The surface this antibody covers is mostly loops, with a few strand and helix residues, and it mixes aromatic and aliphatic side chains with an acidic stretch. It belongs to an integrase DNA-binding domain-containing protein from an unclassified Magnetospirillum, and the sequence may represent just one domain.

Target: MAKKSAHGEAFLTYFHAKRGVLMSCHEDGVTLYRTPFSNGWKLFARKKADWTIEDWKAAKRRSAEQQPWWAREIRTLPSRATLQRWLEDSMCEATCGADVEHDGYGPGGSPSWLLALHLI

Starting antibody Fv: VH: EVQLQQSGTVLARPGASVKMSCKASGYSDDFLLLHWVKQRPGQGLEWIGTIRPFTEFTSYNQKFKGKAKLTAVTSASTAYMEVSSLTNEDSAVYYCTRRKHSKYTRFDYWGQGTSVTVSS VL: DVLMTQTPLSLPVSLGDQASISCRSSQSLLSSSGNNYLEWYLQKPGQSPKLLIYKDGQRESGVPDRFSGSGSGTDFTLKISRVEAEDLGVYYCFQTLRGYTFGGGTKLEIK

A model of the two together, with the target as the first chain:
Amino acid sequence: MAKKSAHGEAFLTYFHAKRGVLMSCHEDGVTLYRTPFSNGWKLFARKKADWTIEDWKAAKRRSAEQQPWWAREIRTLPSRATLQRWLEDSMCEATCGADVEHDGYGPGGSPSWLLALHLI
Amino acid sequence: EVQLQQSGTVLARPGASVKMSCKASGYSDDFLLLHWVKQRPGQGLEWIGTIRPFTEFTSYNQKFKGKAKLTAVTSASTAYMEVSSLTNEDSAVYYCTRRKHSKYTRFDYWGQGTSVTVSS
Amino acid sequence: DVLMTQTPLSLPVSLGDQASISCRSSQSLLSSSGNNYLEWYLQKPGQSPKLLIYKDGQRESGVPDRFSGSGSGTDFTLKISRVEAEDLGVYYCFQTLRGYTFGGGTKLEIK
């Protein structure tokens, strides 16, 4: 379920693998981001004035489609407590749920959550 | 190409605090994961903690919780470490270093170090 | 917490000698997937540490092949086949399986 903000409902939410954050793109041309450690959604960028809203939304959908396959299914992030426990342990979970080494990959090639979130 | 420039030598009194900086350049700034390492004169290296400046995620060696505080200013590509309640045991060279984000993570770039001397 | 013990603390050598530095961990560094999470760093006098060897004994790009890392589990060795003047300094092992812990260091110095 998309969260409402001062910018209304998101038309697109996706995990940005290169940055290791969850992105939320809104009808007013605003992109927000969130991590397990942020206090809610933070401003990432605003649509440039010389873009139409339609072209801008299409560009954002292409950005989401260009993410690695394992990132496209991410809609929730592990809690702070879970991540701290994993950082203190020798193992964690991959984004697919498999138990892996901190810098390991699950059976289908999903990275560990620590790699995906850029915590190691 | 990647450079970590640390702030200069600090002379401090017992009980005070010191805040030192590490400015990063020459890299893709959204992936930076910095670590801090302590080295007392004539002694070995100790890992203090890590920070991801983009999100300000932090994780600490238990020994340094409450002693060191890691912060960052993402727009300036600068991380900071504050060491509080200084004693002679805090006299050291403090390094910032980057942990390469890859399948085989490792410290590939190091700052030149910040020397802190605590004297009564 | 994983404790890392290096021996010897000081290793005097003549140039051209082979050197061997030991690192022992209080817990196994061999993961369930069969990888050893141990790295080696060299700190030359007056310089910051520099990476030599990382996970599973892999040599970092630009590090001469006279450096080799071996061992598994709790016992690891860094070997230098022919010591050169530029190899002098303090060597540190470093574990990354459970948190992050440096060894106490081994100073390689001229006899």

All structures and binding effects described here are computed, not measured. The prefixes H: and L: mark the antibody's heavy and light chains, each numbered sequentially, and unprefixed residues belong to the target. Each round modifies the parent, the best design so far.

The first round, H:F54Y + L:Y37K, is predicted to destabilize the complex severely. In the parent, H:Phe54 of CDR-H2 rests against Val21, Tyr33 and Phe44, while L:Tyr37 of CDR-L1 hydrogen-bonds to Glu101 and Asp103. The variant cannot be placed reliably on the target. A hydroxyl may suit the nonpolar patch poorly, or lysine may lack the ring's shape, but the two effects cannot be separated.

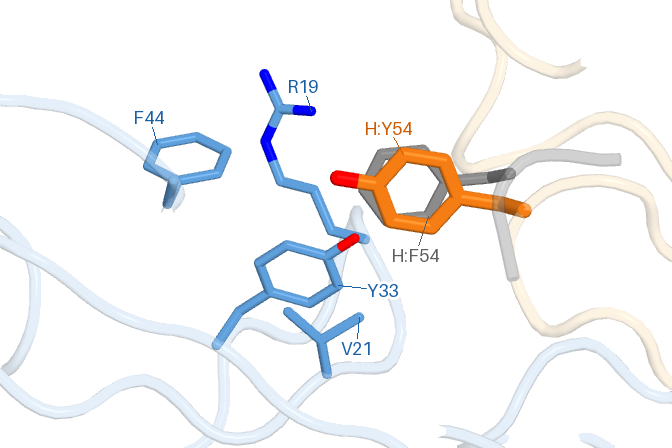
H:F54Y near Arg19, Val21, Tyr33 and Phe44, with the old side chain gray, the new one orange and target residues blue. Dashes in these pictures mark polar contacts in a single prediction; the text counts only contacts that most of the models share.

With H:T105Y + L:S31R, predicted affinity falls sharply. H:Thr105 of CDR-H3 only grazes Asp103, Leu115 and Ile120, and L:Ser31 of CDR-L1 hydrogen-bonds to Glu101. Both replacements add bulk, so crowding is plausible, though the variant's binding mode is too uncertain to show it.

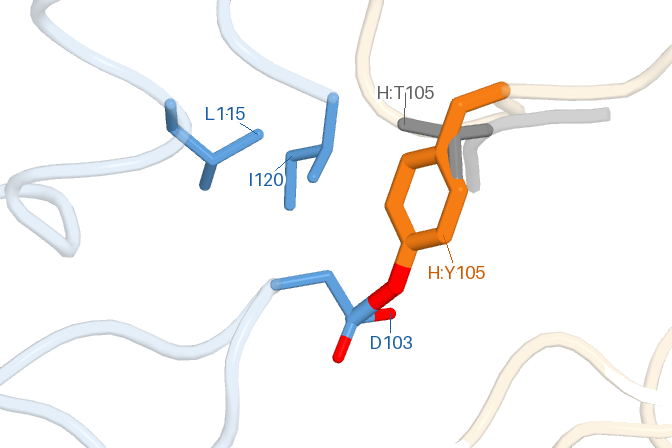
H:T105Y beside Asp103, Leu115 and Ile120.

H:F57L + L:R98F is predicted to destabilize the complex strongly. H:Phe57 of CDR-H2 lies against Phe37, Leu87 and Leu119, and L:Arg98 of CDR-L3 meets Ser90. No dependable arrangement emerges for the variant. The cause could be a smaller side chain in the hydrophobic cluster, a lost positive charge near acidic residues, or both.

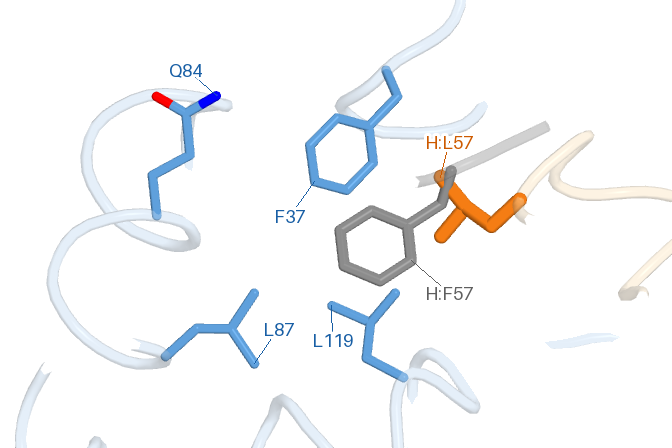
H:F57L among Phe37, Gln84, Leu87 and Leu119.

Predicted affinity falls with L:T96Y. L:Thr96 in CDR-L3 has no persistent contact with the target, and the tyrosine variant's position is uncertain. Contacts do not explain the loss, though a large ring might disturb the antibody's own loops.

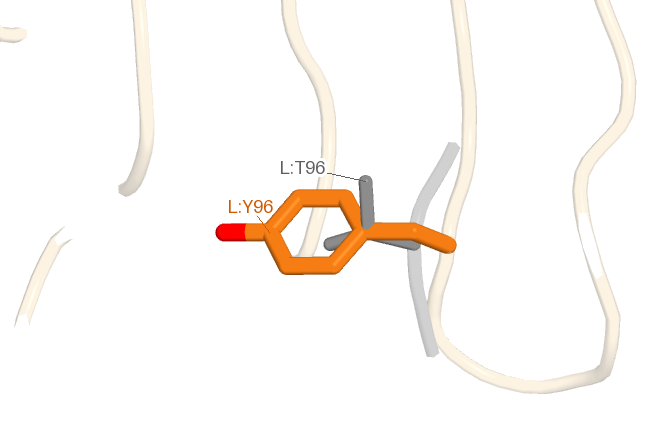
L:T96Y, with no target residue close enough to draw.

Next door, L:L97V is predicted to destabilize the complex. L:Leu97 leans on Ser90, and the shorter, beta-branched valine may fail to reach it. This remains conjecture, since the model does not settle on a placement.

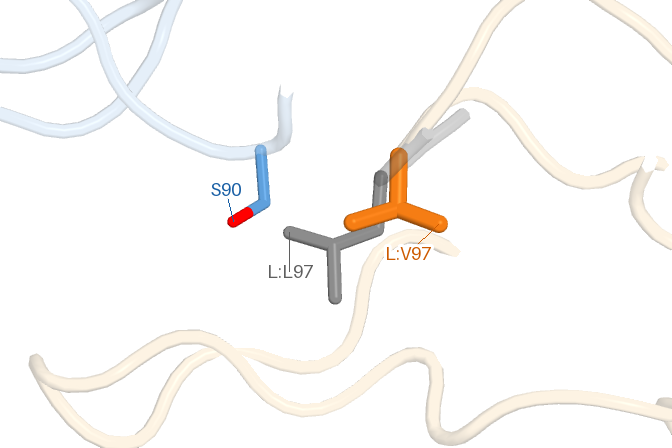
L:L97V beside Ser90.

H:F54M lowers predicted affinity and leaves the binding mode unresolved. Methionine is hydrophobic but flexible, and lacks the flat face that phenylalanine offers Val21, Tyr33 and Phe44. Together with the earlier, paired tyrosine replacement, this suggests a preference for a plain aromatic ring.

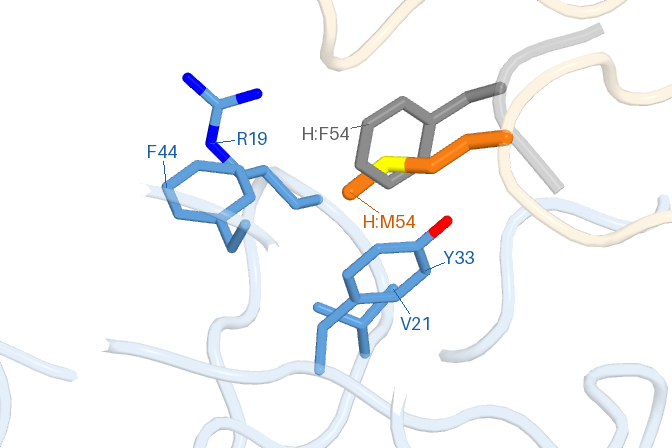
H:F54M near Arg19, Val21, Tyr33 and Phe44.

For H:T105S + L:S31V, the predicted destabilization is large, and again no trustworthy structure results. Serine removes a methyl group from a marginal heavy-chain contact, while valine puts a branched, nonpolar group where L:Ser31 bonds to Glu101. Either could be responsible, and the starting design remains the parent.

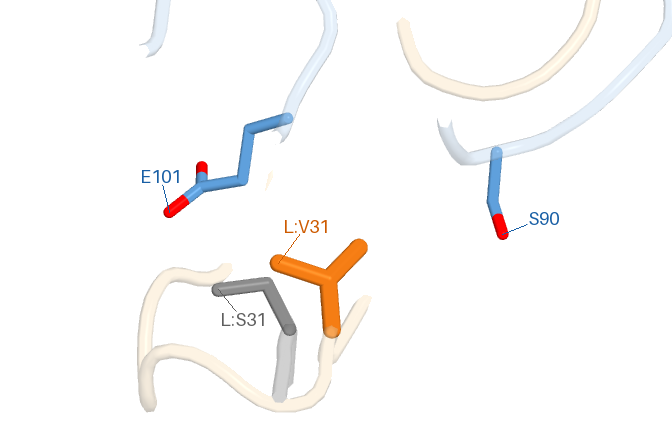
L:S31V beside Ser90 and Glu101.

L:S32I + L:R98K is predicted to stabilize the complex. Where L:Ser32 of CDR-L1 merely brushes Met91 and Glu101, isoleucine settles against Met91, a natural nonpolar partner. L:Lys98 keeps arginine's positive charge and shifts the contact from Ser90 to the acidic Asp89. Either may help, and both enter the new parent.

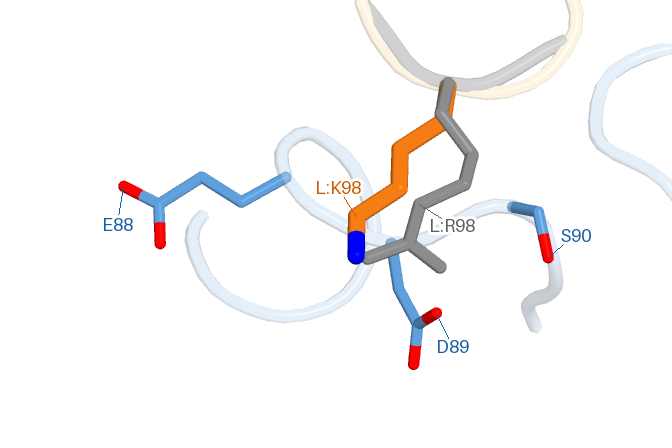
L:R98K near Glu88, Asp89 and Ser90.

Predicted affinity drops steeply with H:L33S. H:Leu33 in CDR-H1 nestles against Leu119 and Ile120 at the target's C-terminus. A small, polar serine probably leaves that hydrophobic surface poorly covered, although the variant cannot be positioned with confidence.

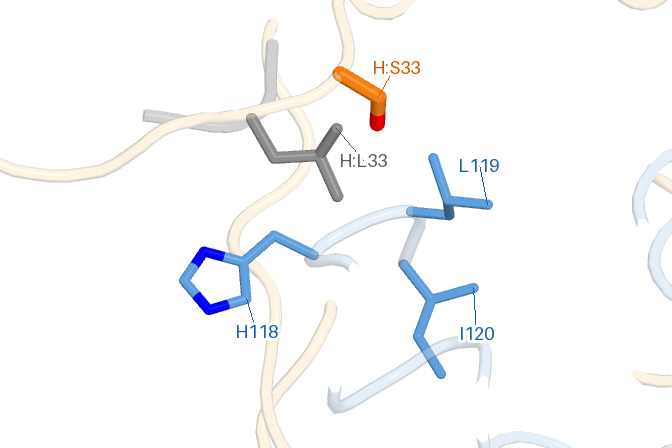
H:L33S near His118, Leu119 and Ile120.

H:T55V raises predicted affinity and is carried forward. In CDR-H2, threonine touches Thr35. Valine keeps that contact, reaches Phe37 and hydrogen-bonds to Thr35 through its backbone, while neighboring H:Glu56 gains a salt bridge with Lys42. Exchanging a hydroxyl for a methyl preserves the branched shape and seems to seat the loop better on this largely nonpolar patch.

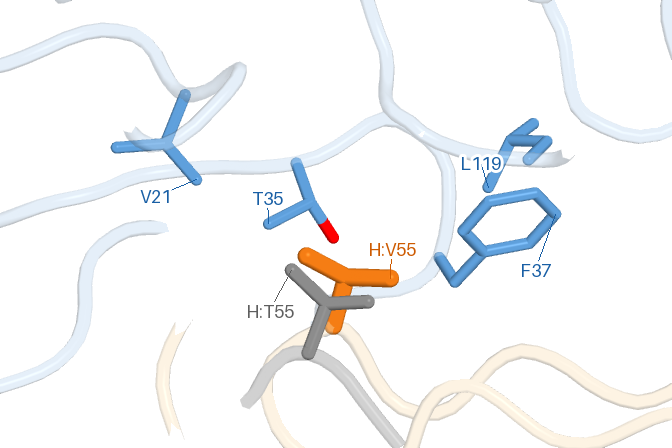
H:T55V among Val21, Thr35, Phe37 and Leu119.

The complex is predicted to lose stability with H:S59G. H:Ser59 of CDR-H2 only skims Leu87, and glycine makes no lasting contact. So small a change in contacts explains little, but glycine's flexibility might loosen the loop.

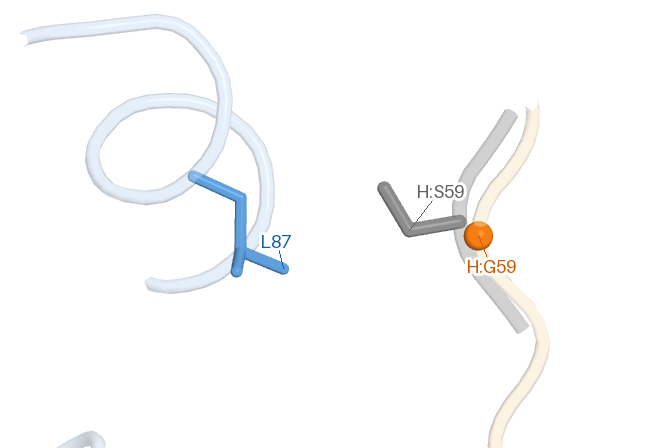
H:S59G beside Leu87.

With H:K103R + L:S31G, predicted affinity rises, and the pair joins the parent. In CDR-H3, lysine's contact with Tyr105 gives way to arginine's faint one with Asp103. Glycine gives up serine's hydrogen bond to Glu101, but the backbone of L:Ile32 gains one to the same residue. Glycine may let CDR-L1 fit closer, which would be consistent with the losses in rounds containing arginine or valine here. However, none of these rounds isolates position L:31.

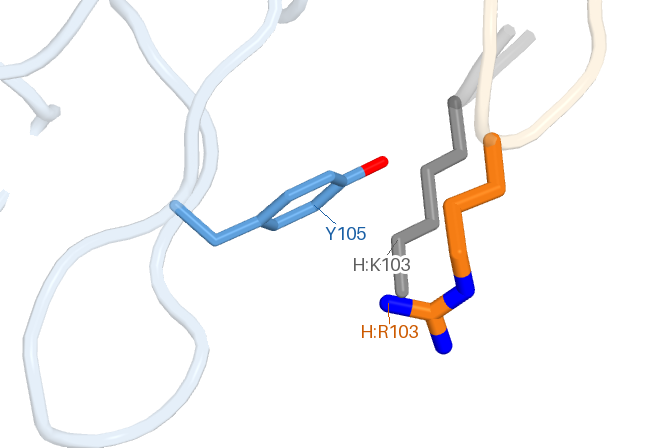
H:K103R beside Tyr105.

L:Y37F is predicted to destabilize the complex. Tyrosine touches Glu101 and Asp103 and hydrogen-bonds to the latter, whereas phenylalanine retains only the Glu101 contact. L:Lys98 also loses a contact it makes with Ser90 in this parent. Since the replacement removes only a hydroxyl, that group appears valuable against the acidic loop.

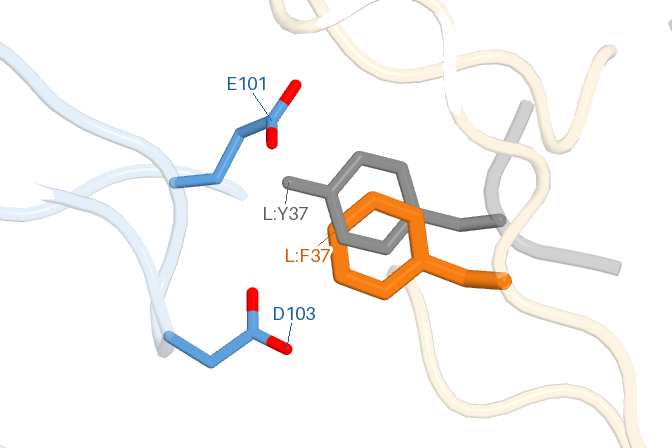
L:Y37F beside Glu101 and Asp103.

L:S33Q is predicted to stabilize the complex and is kept. Like serine, glutamine bonds to Glu101 through its backbone, but its longer side chain also lies along Val100 and Glu101 and hydrogen-bonds to the backbones of Glu101 and Tyr105. Nearby, L:Ile32 gains contact with Asp99 and Val100, and the backbone of L:Gly34 bonds to Glu101. The amide seems to have the reach to draw CDR-L1 onto the target.

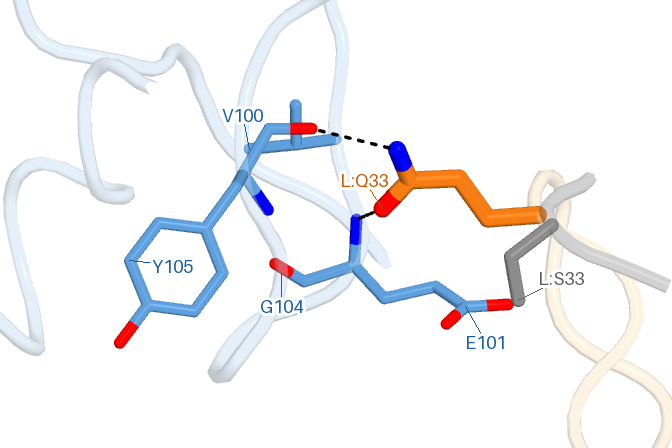
L:S33Q among Val100, Glu101, Gly104 and Tyr105.

Predicted affinity falls with L:I32F + L:N35I. Phenylalanine keeps the Met91 contact and the backbone bond to Glu101 but loses Asp99 and Val100. Isoleucine forfeits all of L:Asn35's interactions with Glu101, and L:Gln33 loses part of its hold. New hydrogen bonds from H:His101 to Leu115 and from H:Thr105 to Asp103 apparently do not compensate. The CDR-L1 network probably suffers, though neither replacement alone can be blamed.

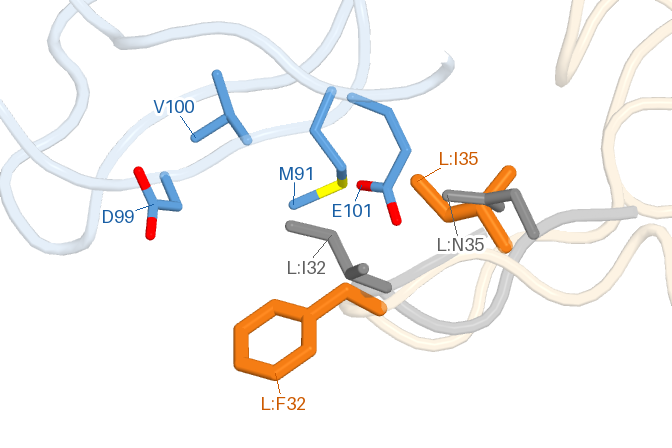
L:I32F + L:N35I near Met91, Asp99, Val100 and Glu101.

The best design overall carries H:T55V + H:K103R + L:S31G + L:S32I + L:S33Q + L:R98K. Its predicted affinity is far above that of the starting antibody, and its interface is modelled with confidence.

Final antibody Fv: VH: EVQLQQSGTVLARPGASVKMSCKASGYSDDFLLLHWVKQRPGQGLEWIGTIRPFVEFTSYNQKFKGKAKLTAVTSASTAYMEVSSLTNEDSAVYYCTRRKHSRYTRFDYWGQGTSVTVSS VL: DVLMTQTPLSLPVSLGDQASISCRSSQSLLGIQGNNYLEWYLQKPGQSPKLLIYKDGQRESGVPDRFSGSGSGTDFTLKISRVEAEDLGVYYCFQTLKGYTFGGGTKLEIK

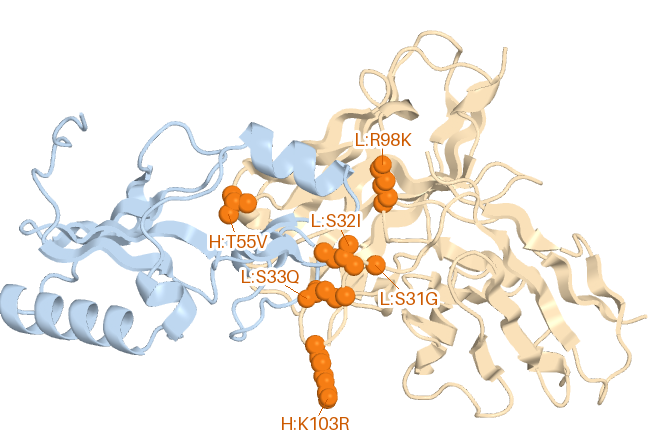
The whole final complex, with the target pale blue, the antibody pale orange and side chains that differ from the start shown as orange spheres.

On the heavy chain, the predictions favor well-fitted hydrophobic side chains: H:Phe54 against Val21, Tyr33 and Phe44, H:Leu33 against Leu119 and Ile120, and H:Val55 against Thr35 and Phe37. H:Phe57 completes this face at Phe37, Leu87 and Leu119. Salt bridges from H:Asp30 to Arg19 and from H:Glu56 to Lys42 flank it, though neither position is varied.

On the light chain, they favor hydrogen-bond donors around Glu101 and Asp103, supplied by L:Gln33, L:Asn35, the hydroxyl of L:Tyr37 and the CDR-L1 backbone. L:Leu97 is preferred to valine at Ser90. With evidence only from paired replacements, they also favor glycine at L:31, isoleucine at L:32 against Met91 and Val100, lysine at L:98 near Glu88 and Asp89, and arginine at H:103. The changes to avoid are those that shrink the hydrophobic anchors, remove the ring at H:54, make L:35 or L:37 nonpolar, put tyrosine at L:96 or put glycine at H:59.